The binder covered a largely charged patch on an ArsR family transcriptional regulator from Aquificaceae, made of helical surface, adjoining loop and strand residues, and the chain's C-terminal end.

Target sequence: MDCKELARIFYALSEPKRLCMVKLLLEREELCVCDFMRIFKESQPKISFHLKVLREAGLVTSQKRGKWNYYRLNKEAPVIPCVEKLLKDVKLEEKIQLEVKR

Starting nanobody (VHH): QVQLQESGGGLVQAGGSLRLSCAASGGTFPPGRMAWFRQAPGKAREFAAGINSPDGEIDYEDSVKGRFTISRDNAKNTMYLQMNSLKPEDTAVYYCAASLLAGGGKLSLEKFYDYWGKGTQVTVSS

Structure prediction before any mutation:
Amino acid sequence: MDCKELARIFYALSEPKRLCMVKLLLEREELCVCDFMRIFKESQPKISFHLKVLREAGLVTSQKRGKWNYYRLNKEAPVIPCVEKLLKDVKLEEKIQLEVKR
Amino acid sequence: QVQLQESGGGLVQAGGSLRLSCAASGGTFPPGRMAWFRQAPGKAREFAAGINSPDGEIDYEDSVKGRFTISRDNAKNTMYLQMNSLKPEDTAVYYCAASLLAGGGKLSLEKFYDYWGKGTQVTVSS
Repeated sequence: MDCKELARIFYALSEPKRLCMVKLLLEREELCVCDFMRIFKESQPKISFHLKVLREAGLVTSQKRGKWNYYRLNKEAPVIPCVEKLLKDVKLEEKIQLEVKR
Repeated sequence: QVQLQESGGGLVQAGGSLRLSCAASGGTFPPGRMAWFRQAPGKAREFAAGINSPDGEIDYEDSVKGRFTISRDNAKNTMYLQMNSLKPEDTAVYYCAASLLAGGGKLSLEKFYDYWGKGTQVTVSS
């Protein structure tokens, strides 16, 4: 991994919403675009943009099932163990937790 | 808050049929995934059947395949389990489980369901 690749990862994780998306995938293993739309109350284009940034940084992978794309953390990315450690004690905002359980 | 209410359990002779229902209320519906788990006396709770609403993915535990049919009626916010050719081994408390999210790992893993019913007893006599 070179500095350009690492910079792309830090850019992808510089957005609080994308950090929350990664935290959610750590907790739930896999989520569809539909789940993220519901959780964040955002349009599909906006959610897909964030997921694209994460995917292009190599942090997530996707699989289409039916009409929806499902996203998982990229277990093959060497940075994922480090990101997991950083996010271990991060707490999701109360409003996000309510949407997951509501 | 989501509440799940099972019904349709009871006593039936081997070879018979029962239809379980799980009515969901009190939340944003339809839930993204729902499942039936069962617990026989003295055994761990195990997966029986699950359904994912957005994609229509269905999964069955091998021992119930071909005998049980899971379905959903989203207009009534109700999931069903049609159980045919019942065996004494099917005797268990049957639990309805749900998540508002469509995602998660396998449909068969309990940790991906946030809401649980109180269960309904199914007893299959010889």

Numbering runs sequentially along each chain, without an antibody scheme. Every structure and outcome here reflects how a prediction model saw the interface, and none was measured at the bench.

At the start, the binder's CDR3 did most of the work. Its L101 lay among target R28, L31, D35, I39 and V100, while the backbones of A102 and G103 hydrogen-bonded to target D35, and that of G104 to the backbone of target E30. Binder F112 and D114 met target R28, and Y115 reached the target's C-terminus. From CDR2, D55 touched target Y70 and E57 paired with target R65.

Round 1 made the CDR1 replacement T28->Q and scored level with the running best, the starting design. Threonine and the longer glutamine both merely grazed target R38, so the extra reach found no new partner.

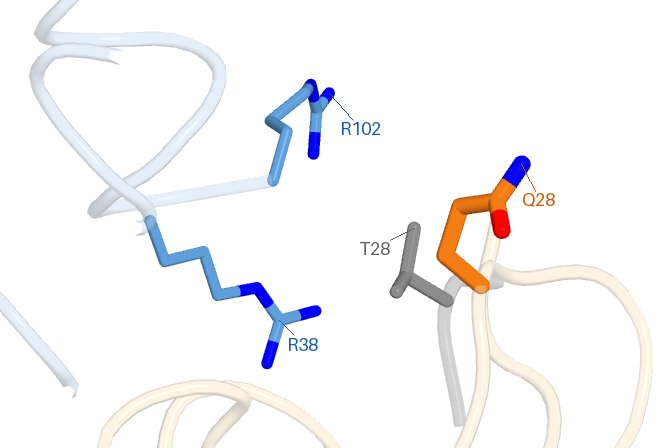
Binder T28->Q near target R38 and R102, with the old side chain gray, the new one orange and target residues blue. In every panel, a dashed line is a polar contact in that particular model; only those that persist from model to model count as bonds in the text.

Round 2 combined S99->W and Y115->Q in CDR3 and scored far below the running best. Binder S99 had only brushed target R28, whereas Y115 had rested on target K101 and bonded to the backbone of target R102. The variant could not be placed reliably, leaving both a crowding tryptophan and a missing tyrosine ring as possible causes.

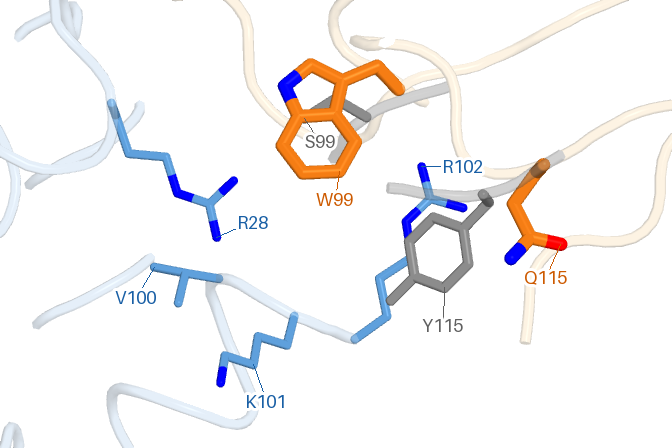
Binder S99->W and Y115->Q with target R28, V100, K101 and R102.

With G103->E and G105->T, round 3 scored below the running best. Binder G103 had offered its backbone to target D35, and G105 had skimmed target R28 and E29. The new pose was uncertain, but a glutamate beside the target's aspartate could be repelled, and losing glycines may have restricted the CDR3 turn.

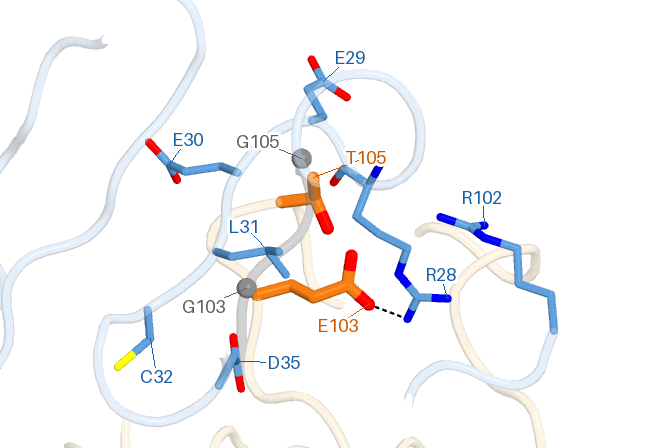
Binder G103->E and G105->T beside target R28, E29, E30 and D35.

Round 4, carrying D55->T, L101->E and Y115->W, scored far below the running best. The original residues had engaged target Y70, the pocket around target L31 and I39, and the target's C-terminus, respectively. No dependable pose emerged. Burying a carboxylate near target D35 looked costly, though the three effects could not be separated.

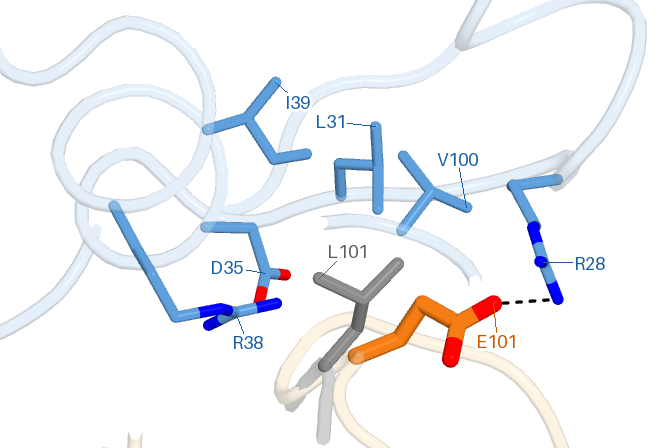
Binder L101->E among target R28, L31, D35, I39 and V100.

The replacements E57->Q, A102->G and G105->R in round 5 scored below the running best. Glutamine removed the charge that had paired with target R65, glycine could loosen the backbone that had bonded to target D35, and arginine added bulk at the interface's edge. With the binder's placement unresolved, these remained conjectures.

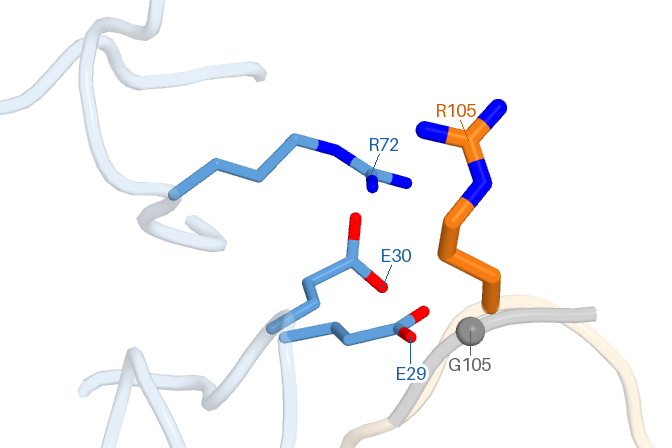
Binder G105->R near target E29, E30 and R72.

Round 6 tried L101->K, G105->R and D114->Q, and the variant scored far below the running best. It put a charge in the leucine's partly hydrophobic pocket and removed the acid that had formed a salt bridge with target R28. The pose was unreliable, but added positive charge plausibly suited this arginine-rich surface poorly.

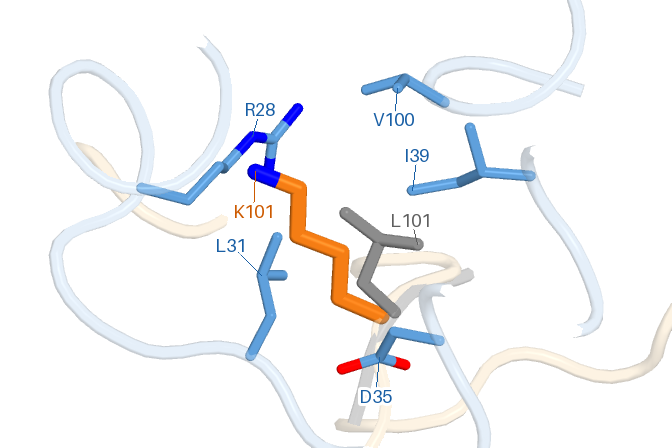
Binder L101->K, laid onto the earlier pose, with target R28, L31, D35, I39 and V100.

In round 7, G103->M with F112->V scored far below the running best. Binder G103 had bonded to target D35, and the F112 ring had lain against target R28 and E29. Methionine may have crowded the turn and valine may have been too short, but there was no trustworthy pose to check.

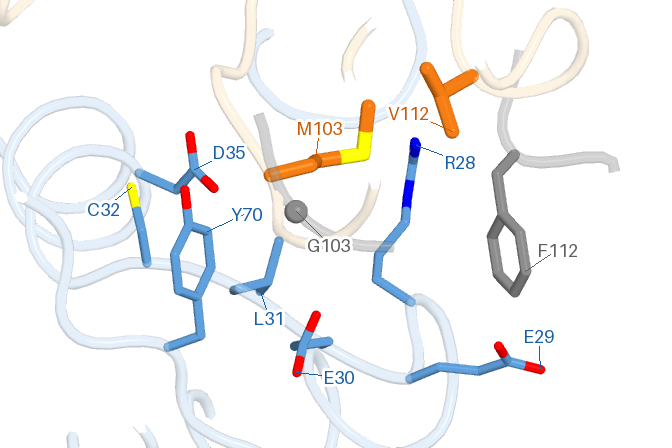
Binder G103->M and F112->V with target R28, E29, C32 and D35.

Round 8 made L101->S alone and scored below the running best. Serine hydrogen-bonded to target R38, and binder Q1 picked up target R102, but the leucine's packing against target R28, L31, D35, I39 and V100 was gone. A small polar group apparently could not make up for leaving that pocket unfilled.

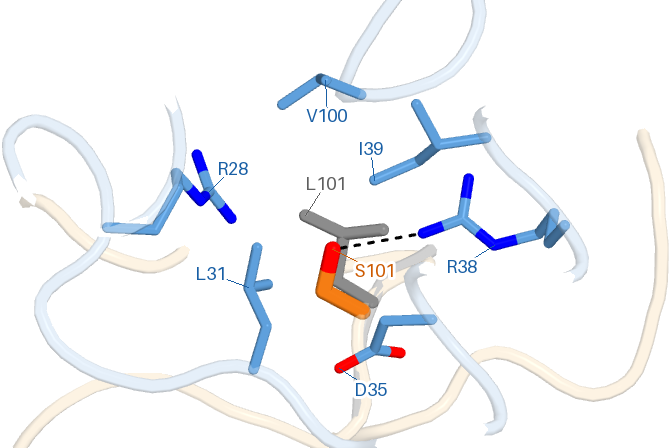
Binder L101->S among target L31, D35, R38, I39 and V100.

Round 9 paired E57->D with L100->T, scored above the running best and took its place. The shorter acid kept the salt bridge to target R65. Where binder L100 had simply leaned on target R38, threonine hydrogen-bonded to it, used its backbone to do so too, bonded to the backbone of target V100 and lay against target K101 and R102. Binder T28 also reached target R102. This polar network seemed the likelier source of the gain, although neither replacement was tested alone.

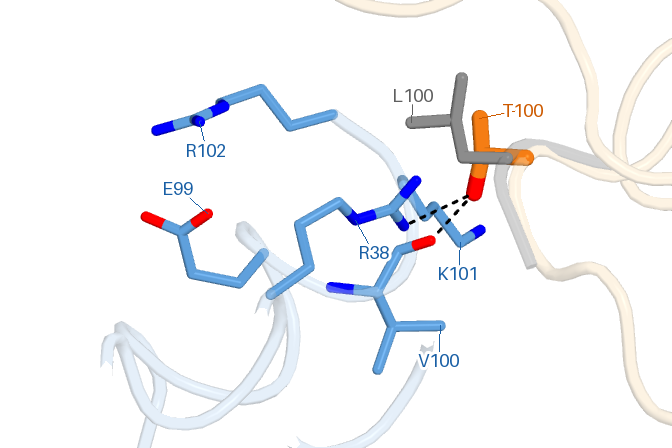
Binder L100->T with target R38, V100, K101 and R102.

D55->L, G103->H and G104->L, in round 10, scored far below the running best. Binder D55 had by then been touching target R65 and bonding to target Y70 and the K67 backbone, while the glycines bonded to target D35 and E30. No convincing pose was found. Leucine lacks the aspartate's polar group, and bulky residues may have kept the turn from approaching.

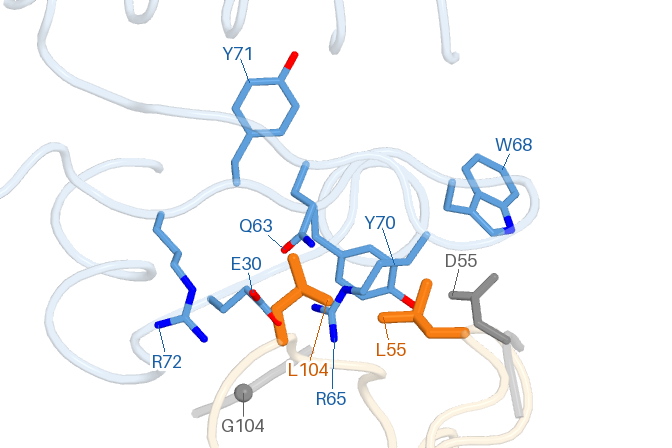
Binder G104->L and D55->L, laid onto the earlier pose, with target E30, R65 and Y70.

Round 11 brought T28->N, G105->S and F112->V and scored below the running best. Asparagine still touched target R102, and serine traded the glycine's backbone bond with target R28 for a bond to target E29. Valine lost the ring's hold on both R28 and E29 of the target. Binder F29 also left target R38, and binder L101 left target I39, suggesting a wider loosening.

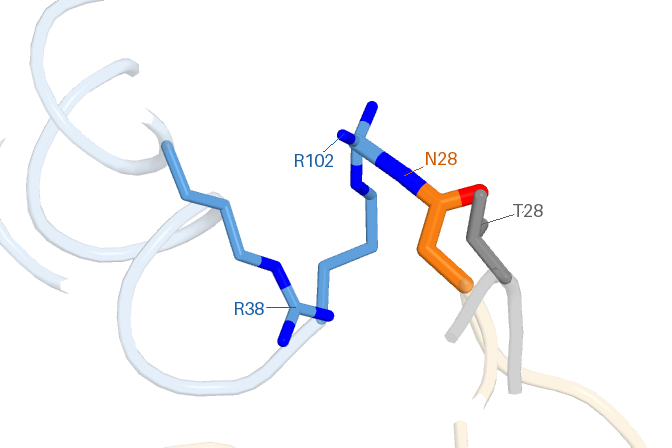
Binder T28->N near target R38 and R102.

The single replacement A102->M in round 12 scored above the running best and was carried forward. Methionine kept the backbone bond to target D35 and reached target C32 and C34, which alanine had not. Its flexible, nonpolar side chain presumably suited those cysteines. Meanwhile binder T100 shifted a backbone partner from target V100 to K101, and binder D55 gave up its K67 bond and Y70 packing on the target.

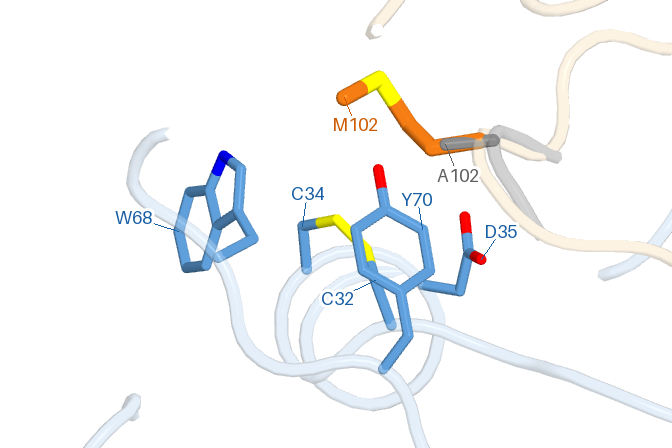
Binder A102->M with target C32, C34, D35 and Y70.

Round 13 tested F112->M, which scored below the running best. Methionine still lay against target R28 and bonded to it through the backbone, but lost target E29. Binder G105 lost its backbone bond with target R28, though binder D55 regained packing on target Y70. A flat ring probably supported this corner better than a flexible chain.

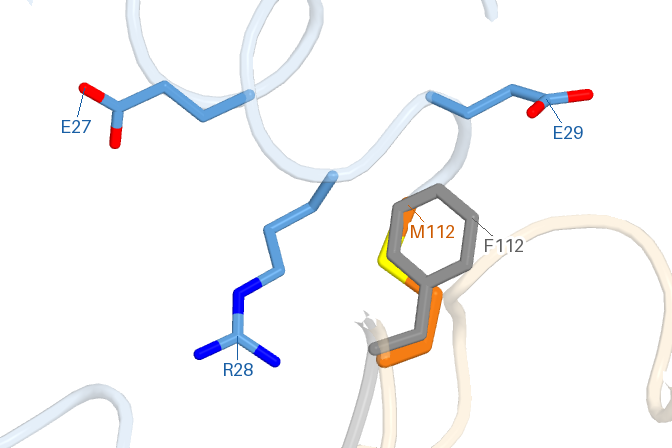
Binder F112->M beside target E27, R28 and E29.

For round 14, L101->I and G103->L scored far below the running best. Binder L101 had been seated against target R28, D35 and V100, with G103 bonded to target D35. Both replacements were hydrophobic, yet the pose became uncertain. Isoleucine's different branching, a side chain in the glycine turn, or both could have spoiled the fit.

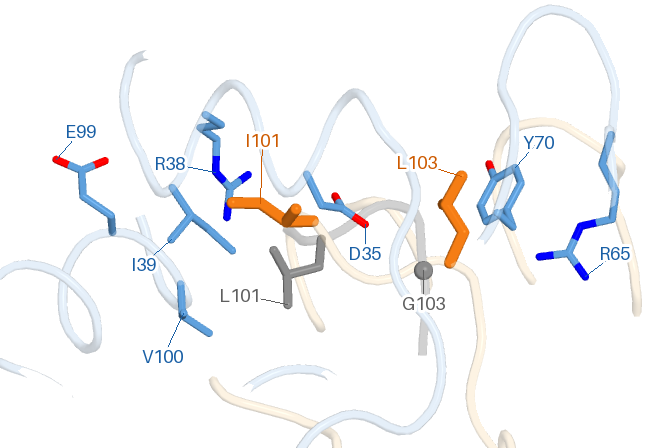
Binder L101->I and G103->L, laid onto the earlier pose, with target D35, R38, I39 and V100.

Round 15 introduced F29->Y and G32->A in CDR1 and S99->Q in CDR3, and it scored above the running best, replacing it. Tyrosine lay against target R38 and R102 as phenylalanine had, alanine stayed clear of the target, and glutamine only brushed target R28. Elsewhere, binder L101 regained target I39, and binder F112 gained a backbone bond to target R28 while leaving target E29. The replaced residues' own contacts did not explain the gain.

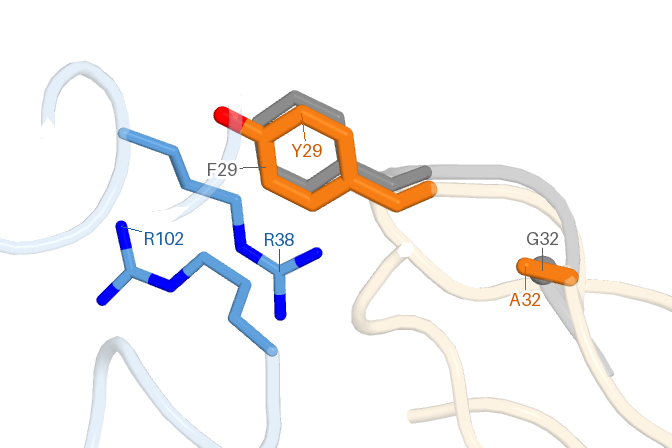
Binder F29->Y and G32->A with target R38 and R102.

Round 16, with T100->L, M102->S and K106->L, scored far below the running best. Leucine at binder position 100 kept the backbone bond to target R38 but lost threonine's other hydrogen bonds. Serine kept target D35 and found target Y70, while abandoning the cysteines, and binder position 106 lost its faint touch on target E29. CDR1 also slipped off target R102. Undoing the interactions built in rounds 9 and 12 was the probable cause.

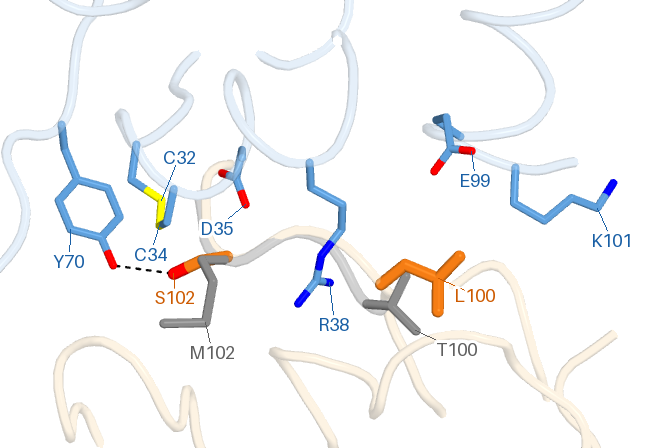
Binder M102->S and T100->L with target C32, C34, D35, R38 and K101.

In round 17, Y29->S and G104->S scored far below the running best. Binder S104 preserved the backbone bond with target E30, and binder L101 added target L31. However, S29 lost the ring's contacts with target R38 and R102, and its neighbour T28 let go of target R102. The missing ring was the more visible defect, though strain at binder position 104 could have contributed.

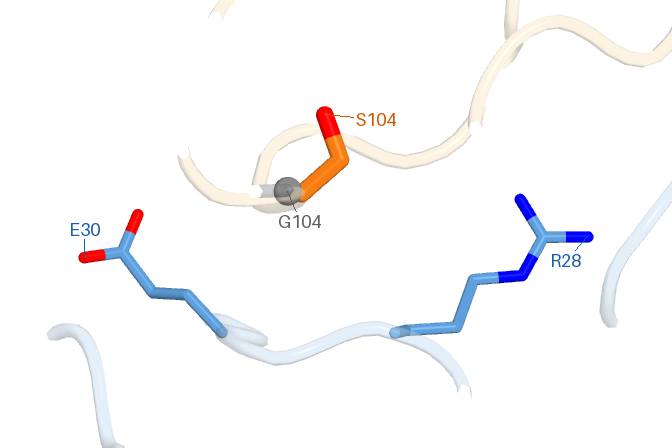
Binder G104->S beside target R28 and E30.

Round 18 combined D55->S, D57->E and F112->Y and scored about level with the running best, which stayed. Serine lost the salt bridge binder D55 then made with target R65, and glutamate only grazed that arginine. Tyrosine retained the phenylalanine's contacts with target R28 and added a hydrogen bond to target E29. Either the effects offset one another or each mattered little.

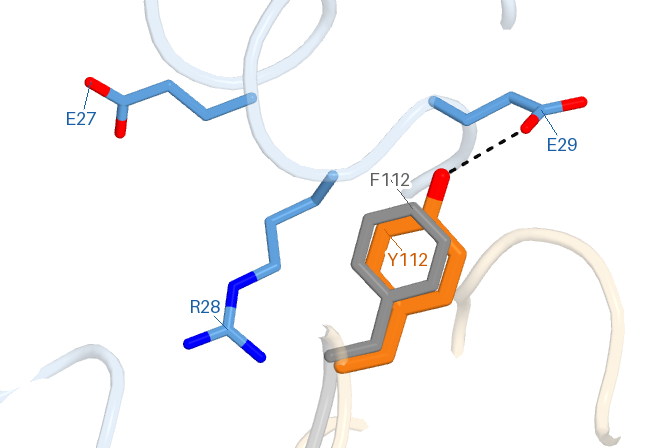
Binder F112->Y beside target E27, R28 and E29.

L101->R with G104->H, in round 19, scored far below the running best. Binder L101 had nestled against target D35, R38, I39 and V100, and G104 had paired with the target E30 backbone. The variant's position was unclear, but a bulky cation beside target R38 and a ring in the turn were both plausible obstacles.

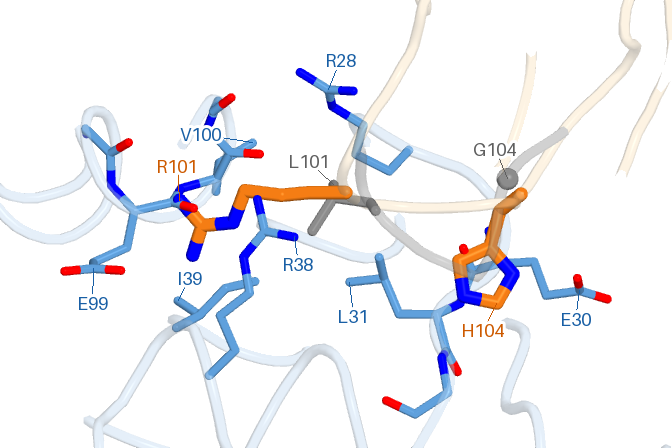
Binder L101->R and G104->H, laid onto the earlier pose, with target E30, R38, I39 and V100.

The best design overall came from round 15 and carried F29->Y, G32->A, E57->D, S99->Q, L100->T and A102->M. It scored far above the start, with a confidently predicted interface.

Final sequence: QVQLQESGGGLVQAGGSLRLSCAASGGTYPPARMAWFRQAPGKAREFAAGINSPDGDIDYEDSVKGRFTISRDNAKNTMYLQMNSLKPEDTAVYYCAAQTLMGGGKLSLEKFYDYWGKGTQVTVSS

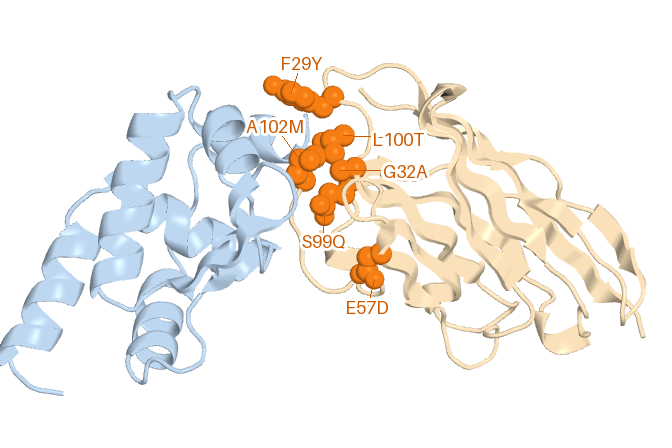
The final complex, with the target pale blue, the binder pale orange and side chains differing from the start as orange spheres.

For this target, the predictions favored a CDR3 with a distinct chemistry at each step: threonine at binder position 100 to bond with target R38 and the C-terminal backbone, leucine at 101 to fill the pocket by target I39 and V100, and methionine at 102 to cover target C32 and C34. Glycines at binder 103 and 104 presented backbone to target D35 and E30. Every variant replacing either scored lower, though always alongside other replacements.

Around that core, the predictions favored aromatic rings against arginines, with binder position 29 on target R38 and R102 and binder position 112 on target R28. The best design also kept binder D114 paired with target R28 and binder Y115 on target K101, while the CDR2 acid facing target R65 appeared more negotiable. The modelled results argued against small or charged residues at binder 101, bulk in the glycine turn, and giving up those aromatic rings.